Engineer: The target is an ArpU family transcriptional regulator from Enterococcaceae: MSLFDISKYEIPSNEEVDMVLTKRNFEIFIGAYKSSREKIGQPRVPKVTQSYSLLPPSTAKGHSGEAERLLIQKEEDLAEFEALHQLFSKGFSVVAHPFKAEVTERRRQIFVLRYLQGLTVNEIMERAAVSKDIVTDESKEAMLQFSTELQLVVKKSESTPPVACHS

The starting minibinder is: QDFAERYLSPEELERFKRVLPEVKSSNKAEEILFVYSQNPELSAAARMAYFFALLDILESFNEEREEEEQ

This is the structural model for those sequences.
């Protein structure tokens, strides 16, 4: 098959990819992105019902110091999110079909529903009115496109486990 | 929304509040919001606000809304 050589320019097939390690890298990135989004999309408010550890020494004297610390933390959280968002946007931009715009839109919807919203395959089938095969195939293709762009893919040749080959 | 009110300039926020409802009424809202989210003439904060709006549309709970109406 003369078309096999073009795979060097394209996203690796499942047969070449260590899916376990690739999905692990992908999930770590998505988790970091979602965590950073929560920090900036849900501004931290000092709560009366805080966790189990009390911090009484900083509340009485540090009203202005506490406000300044919260503002500095907010600026740091935003900077962290901006960096992760640039990467996410870069990966998301290649989640696409090469020439069918309606497939691109569907693939992106399935990607978001599955990996950001966390819906099950059955829930996505109902929400997007698509077959199970479309959900599973499109979500996998989207994840691989995203991961390839962000260099999260691990190939089976690269994932040879370290072996205790010496005594 | 909370991001837009906190991080956009007043001028950017006014534009965002005007543009978003018009785009959401379009059957191409996802495509249009993606274009806005990548527009280099917008500030980084504005691009992120439009990207959040895109994600909200893709995550929308239209089926939940129908169930609540029961």
């Amino acid at each position: 098959m003369s078309l096999f050589d073009i795979s060097k320019y394209e996203i690796p097939s499942n047969e070449e990819v260590d899916m376990v390690l690739t999905k692990r890298n992908f999930e770590i990135f998505i988790g970091a992105y979602k965590s950073s989004r929560e920090k900036i999309g849900q501004p931290r408010v000092p709560k009366v019902t805080q966790s189990y550890s009390l911090l009484p020494p900083s509340t009485a004297k540090g009203h202005s110091g506490e406000a300044e610390r919260l503002l500095i933390q907010k600026e740091e959280d935003l900077a962290e999110f901006e960096a992760l968002h640039q990467l996410f946007s870069k990966g998301f931009s290649v989640v696409a079909h090469p020439f069918k715009a309606e497939v691109t839109e569907r693939r992106r919807q399935i990607f978001v529903l599955r990996y950001l919203q966390g819906l099950t395959v059955n829930e996505i089938m109902e929400r997007a009115a698509v077959s199970k095969d479309i959900v599973t195939d499109e979500s996998k293709e989207a994840m691989l496109q995203f991961s390839t762009e962000l260099q999260l893919v691990v190939k089976k040749s690269e994932s040879t486990p370290p072996v205790a080959c010496h005594s | 929304q909370d991001f837009a009110e906190r991080y956009l300039s007043p001028e950017e926020l006014e534009r965002f509040k005007r543009v978003l409802p018009e785009v959401k009424s379009s059957n191409k809202a996802e495509e249009i919001l993606f274009v806005y989210s990548q527009n280099p003439e917008l500030s980084a904060a504005a691009r992120m606000a439009y990207f959040f709006a895109l994600l909200d549309i893709l995550e929308s709970f239209n089926e939940e809304r129908e169930e609540e109406e029961q």

Analyst: All the structures and outcomes here are computed predictions, not laboratory measurements.

Engineer: What happens with F52E in the binder's fourth helix?

Analyst: Predicted affinity is about the same. F52 rests against the target's R37, I40 and F81, whereas glutamate gives up that packing and forms a salt bridge with R37. The charge pairing may compensate for the missing ring. The starting design remains the current lead.

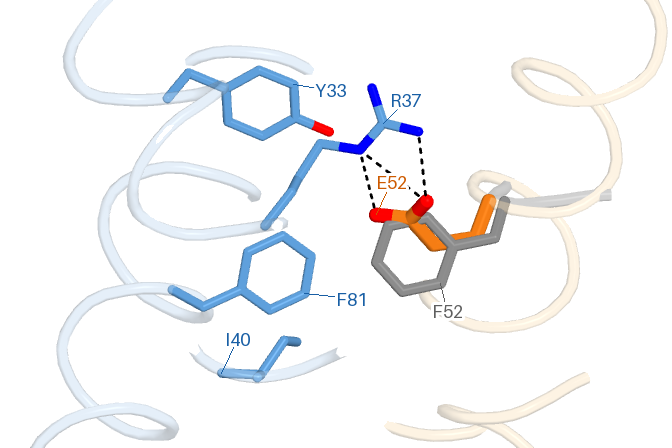
F52E beside the target's R37, I40 and F81, with the old side chain in gray, the new one in orange and target residues in blue. Dashes in these pictures mark polar contacts in a single prediction; the discussion ignores those that don't recur across predictions.

Engineer: What about F51V, S60V and E63K together?

Analyst: This mutant is expected to be a far weaker binder, and it has no reliable bound structure. In the current lead, F51 lies against the target's H85, F88, S89 and F92, S60 grazes its R127, and E63 forms a salt bridge with that arginine. Valine may be too short to replace the ring, and lysine could repel R127, but the effects can't be separated. All three changes are dropped.

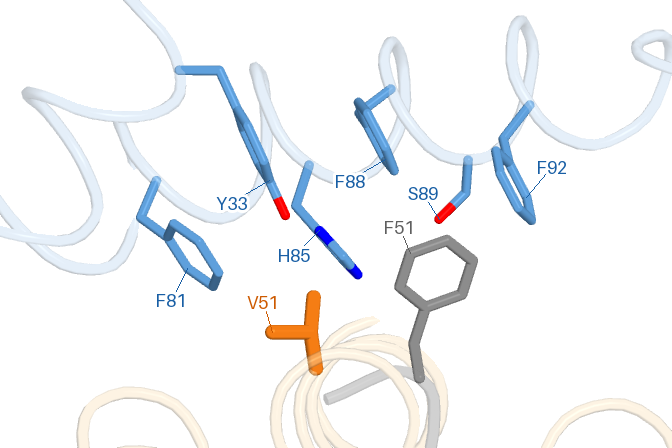
F51V with the target's H85, F88, S89 and F92.

Engineer: And A45R, also in the fourth helix?

Analyst: It is predicted to stabilize the complex. Alanine makes no consistent contact, but arginine reaches the target's L78 and forms a salt bridge with its E82. A long side chain with a positive tip plausibly suits this pairing of hydrophobic and acidic neighbors. The binder's R6 and Y7 also gain hydrogen bonds to the target backbone, though its E59 and E63 lose salt bridges. This mutant becomes the current lead.

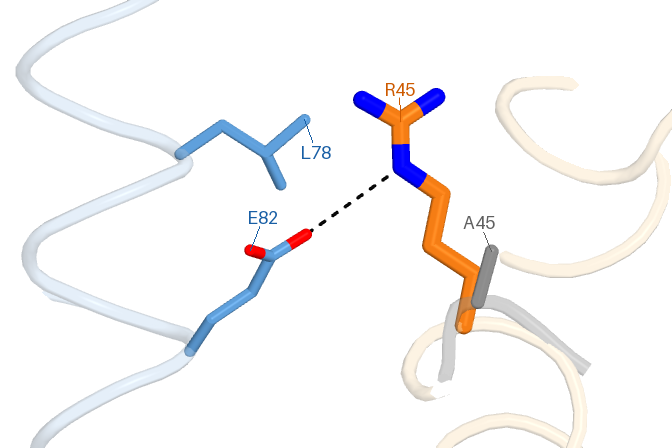
A45R with the target's L78 and E82.

Engineer: With R45 in place, how does F51L fare?

Analyst: Predicted affinity is lower. Of the target patch that phenylalanine covers, leucine keeps H85 and loses F88, S89 and F92. The hydrogen bonds from the binder's R6 and Y7 disappear too. In this sequence, leucine seems to sit poorly against the aromatic surface, so F51 stays.

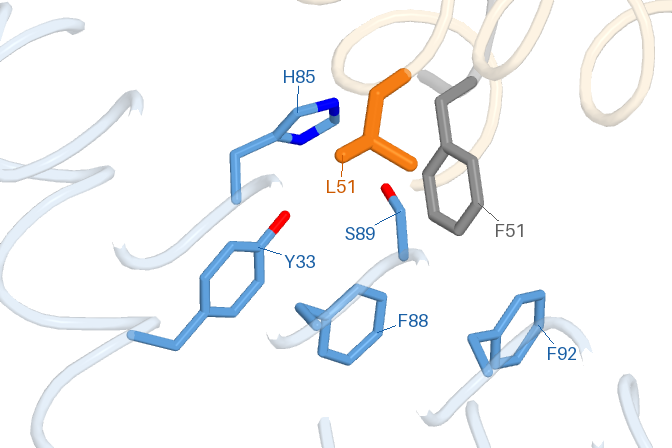
F51L with the target's H85, F88, S89 and F92.

Engineer: What comes of combining K17R, M48I and F61R?

Analyst: The result is expected to be a much stronger binder. Position 17, in the binder's second helix, has no lasting target contact with either residue. Isoleucine at 48 keeps methionine's packing against the target's F81 and H85 but no longer touches E82. In the binder's loop, F61 lies against the target's Q109, which arginine only brushes. These contacts don't explain so large a gain, and no single change can take the credit. All three enter the current lead.

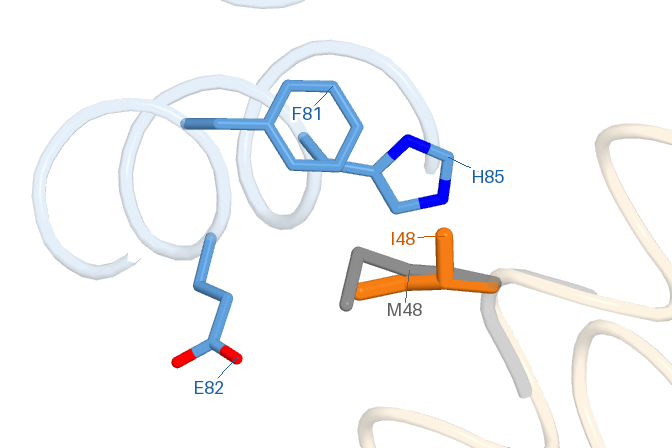
M48I with the target's F81, E82 and H85.

Engineer: How about R45L, L58R and E59D, all in the fourth helix?

Analyst: They are predicted to destabilize the complex severely, leaving no dependable binding pose. Leucine cannot make R45's salt bridge with the target's E82. L58 packs against the target's R108 and Q109, where an arginine might meet charge repulsion. Aspartate shortens the reach of E59, which touches the target's V112 and Q117. Any of these could contribute, and the current lead is unchanged.

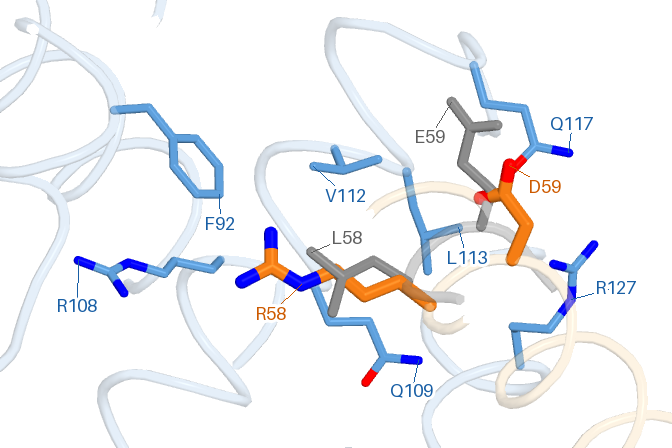
L58R and E59D laid onto the earlier design's pose, with the target's R108, Q109, V112, Q117 and R127.

Engineer: What do F3W, F51Y and R61K do as a set?

Analyst: Predicted affinity is lower. In the binder's first helix, tryptophan keeps F3's contacts with the target's I40 and F81 and extends to L78 and E82. Tyrosine at 51 hydrogen-bonds to the target's S89 but loses F88, while lysine at 61 only skims its E105 and Q109. Meanwhile, the binder's R6 and Y7 lose their hydrogen bonds to the target backbone. The larger rings may shift the fit, though the cause isn't isolated. None is kept.

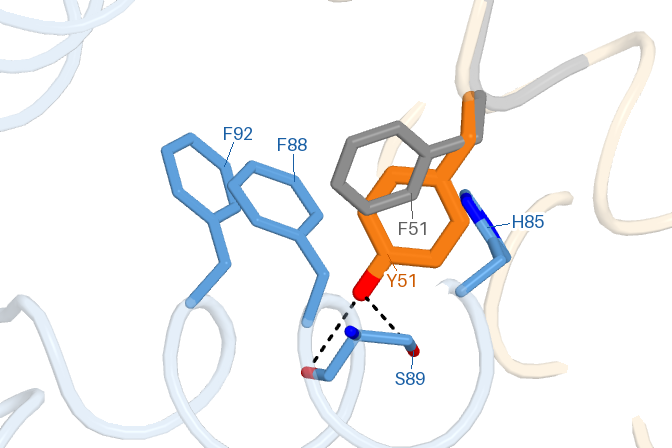
F51Y with the target's H85, F88, S89 and F92.

Engineer: What about L55F by itself?

Analyst: Predicted affinity hardly moves. Leucine touches the target's L116, and phenylalanine adds R37, F88 and V112. However, the binder's Y7 loses its packing against the target's I40, and L58 loses the target's R108. The ring appears to fit, with losses elsewhere perhaps offsetting it. L55 stays.

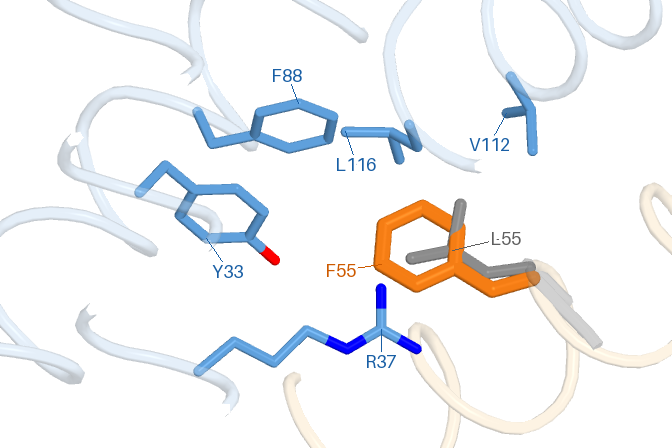
L55F with the target's R37, F88, V112 and L116.

Engineer: And F3K, in the first helix?

Analyst: That mutant is expected to be a far weaker binder. Phenylalanine sits against the target's hydrophobic I40 and F81, while lysine touches only G41. The binder's Y7 also slips away from I40. A flexible, charged side chain is probably a poor cover for this nonpolar patch, and F3 is retained.

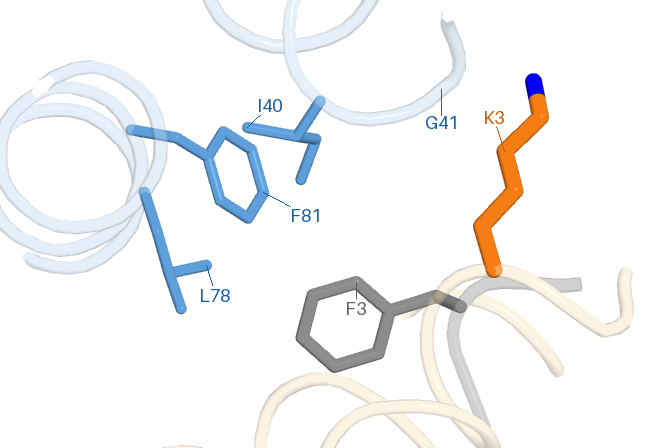
F3K with the target's I40, G41 and F81.

Engineer: What does E59D do on its own?

Analyst: It is predicted to destabilize the complex. Aspartate keeps the contact with the target's Q117 and the backbone hydrogen bond to its R127, and even adds a salt bridge with R127. But it no longer reaches the target's V112. Glutamate's extra carbon may matter more than that charge pair, and aspartate is also generally less favorable in a helix. E59 stays.

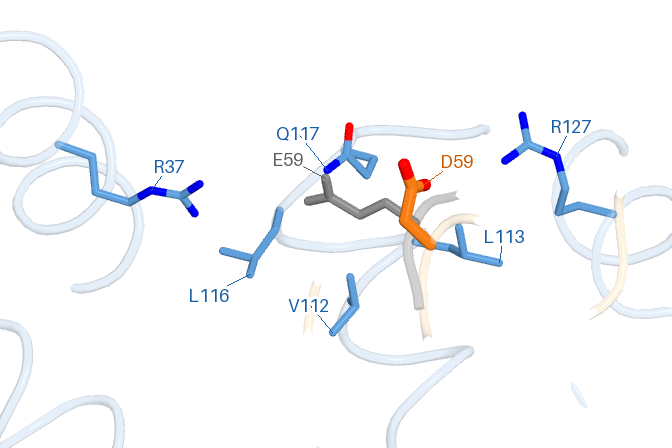
E59D with the target's V112, Q117 and R127.

Engineer: What happens with F51L now that the binder carries R17, I48 and R61?

Analyst: Here predicted affinity is higher. Leucine now keeps phenylalanine's contacts with the target's H85, F88, S89 and F92. The binder's L55 also settles against F88 and F92, and its E66 gains a salt bridge with the target's R127, although Y7 and E59 lose some packing.

The same change was unfavorable earlier, so its effect depends on the surrounding sequence. I48, one helical turn away, might help leucine seat, but its role isn't separated from those of R17 and R61. This mutant becomes the current lead.

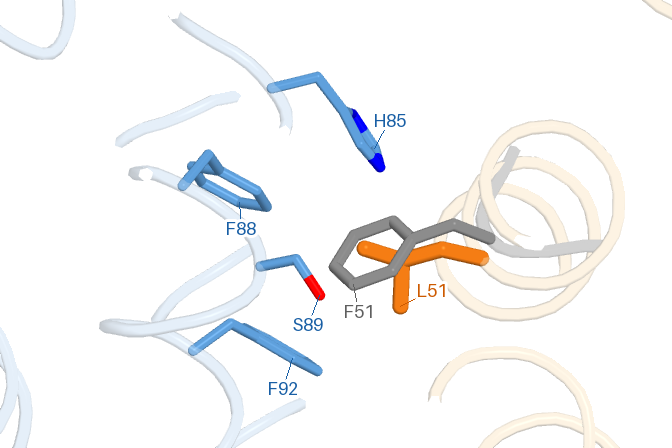
F51L with the target's H85, F88, S89 and F92.

Engineer: How do Y7W, E30M and E59P fare together?

Analyst: They are predicted to destabilize the complex greatly. Tryptophan at 7 touches the target's K74 and L78 but loses tyrosine's hydrogen bond to the backbone of I40. Methionine at 30 replaces a like-charge approach to the target's E105 with packing. Proline at 59 contacts the target's V112, L113 and Q117 but loses the backbone hydrogen bond to R127, and the binder's E66 salt bridge goes too. Proline may distort the fourth helix, though its share is unknown. The set is discarded.

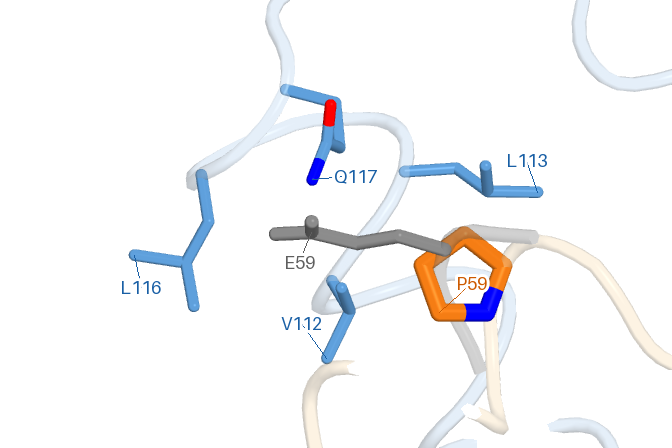
E59P with the target's V112, L113 and Q117.

Engineer: And L55F, with L51 now nearby?

Analyst: Predicted affinity is essentially unchanged again. Leucine already touches the target's F88, F92 and L116, and phenylalanine adds V112. The binder's Y7 and E59 regain some packing, while its N62 loses packing and its E66 loses a salt bridge, both with the target's R127. Either hydrophobic residue seems adequate, and the current lead keeps leucine.

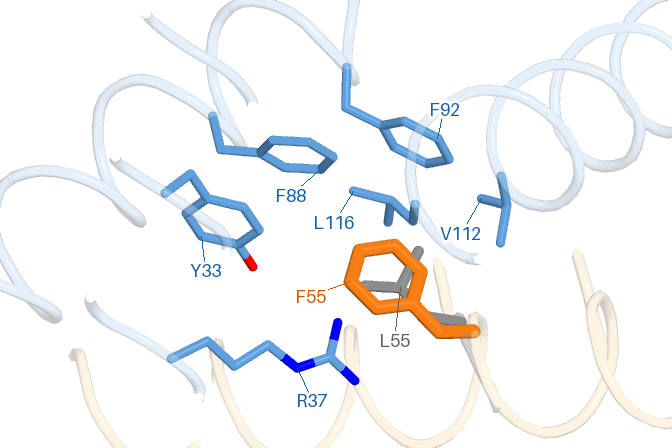
L55F with the target's F88, F92, V112 and L116.

Engineer: What about R6G, E30A and R61M?

Analyst: This mutant is expected to be a weaker binder. R6 hydrogen-bonds to the backbone of the target's I40 and lies against G41, while glycine makes no steady contact. Alanine at 30 and methionine at 61 both pack against the target's E105. The binder's Y7 trades its hydrogen bond from the target's I40 to E82, and E66 loses its salt bridge. Loosening the first helix may outweigh the relief of charge repulsion at 30, but that isn't isolated. None is carried forward.

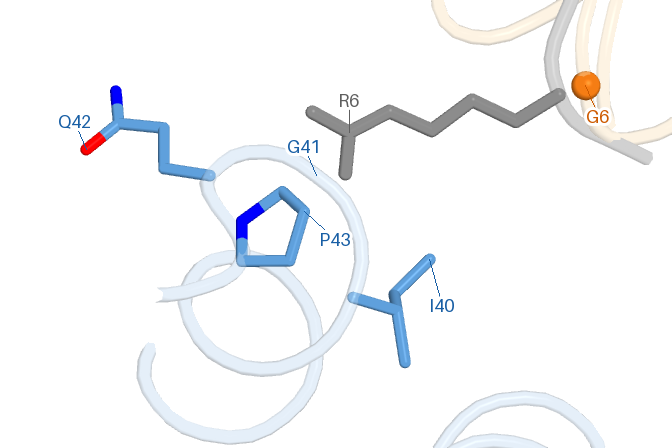
R6G with the target's I40, G41, Q42 and P43.

Engineer: What does F34Y do in the binder's third helix?

Analyst: Predicted affinity is far lower. Both rings pack against the target's S93 and R108, so the contacts don't explain the drop. One possibility is that the added hydroxyl is crowded or buried without a partner. F34 stays.

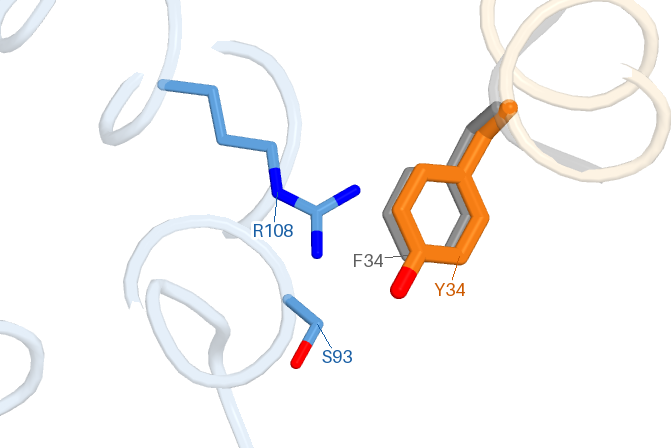
F34Y with the target's S93 and R108.

Engineer: And R6M, F34W and F52R together?

Analyst: The combination is expected to be a much weaker binder, with no trustworthy bound arrangement. Methionine lacks R6's polar tip, and tryptophan enlarges a ring where tyrosine already fares badly. F52 packs against the target's R37, F81 and H85, so arginine there could repel R37, which glutamate paired with earlier. These remain possible explanations, and the changes are dropped.

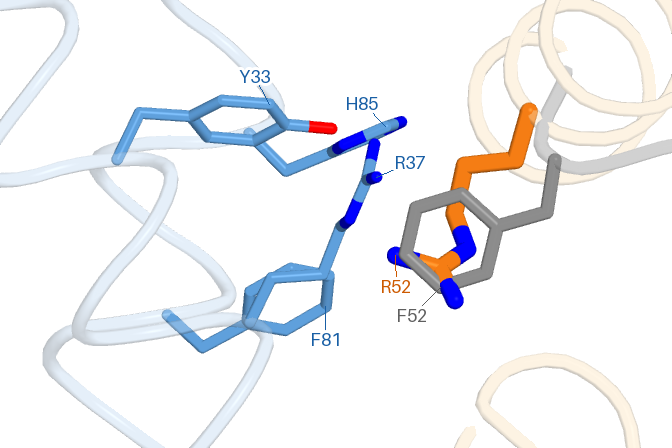
F52R with the target's R37, F81 and H85.

Engineer: Which design is best overall?

Analyst: The one carrying K17R, A45R, M48I, F51L and F61R. It is expected to be a far stronger binder than the start, and its interface is modelled with confidence. Its sequence is: QDFAERYLSPEELERFRRVLPEVKSSNKAEEILFVYSQNPELSARARIAYLFALLDILESRNEEREEEEQ

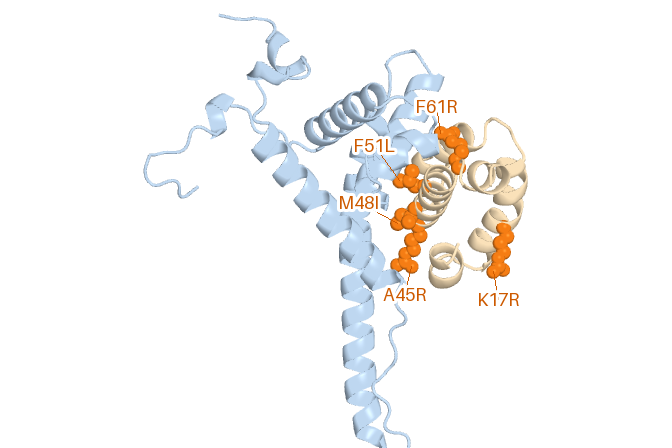
The whole final complex, with the target in pale blue, the binder in pale orange and side chains that differ from the start as orange spheres.

Engineer: What does this target want from a binder?

Analyst: The predictions favor a hydrophobic face on the binder's fourth helix, where I48, L51, F52, L55 and L58 cover the target from F81 through F92 and on to V112 and L116. Leucine is preferred at 51 only once R17, I48 and R61 are present. Position 55 accepts leucine or phenylalanine, and 52 tolerates glutamate in the starting sequence.

Around that face, they favor phenylalanine at binder position 3 against the target's I40 and F81, phenylalanine at 34 against S93 and R108, and arginine at 45 to pair with E82. Glutamate suits 59, where it reaches the target's V112. The best design also has R6 and Y7 hydrogen-bonding to the target backbone at I40, and N62 and E66 engaging R127.

The clearest changes to avoid are lysine at 3, tyrosine at 34 and aspartate at 59. Proline at 59 and positive charges facing the target's arginines are suspect, though they appear only alongside other changes. Extra contacts alone do not reliably raise predicted affinity.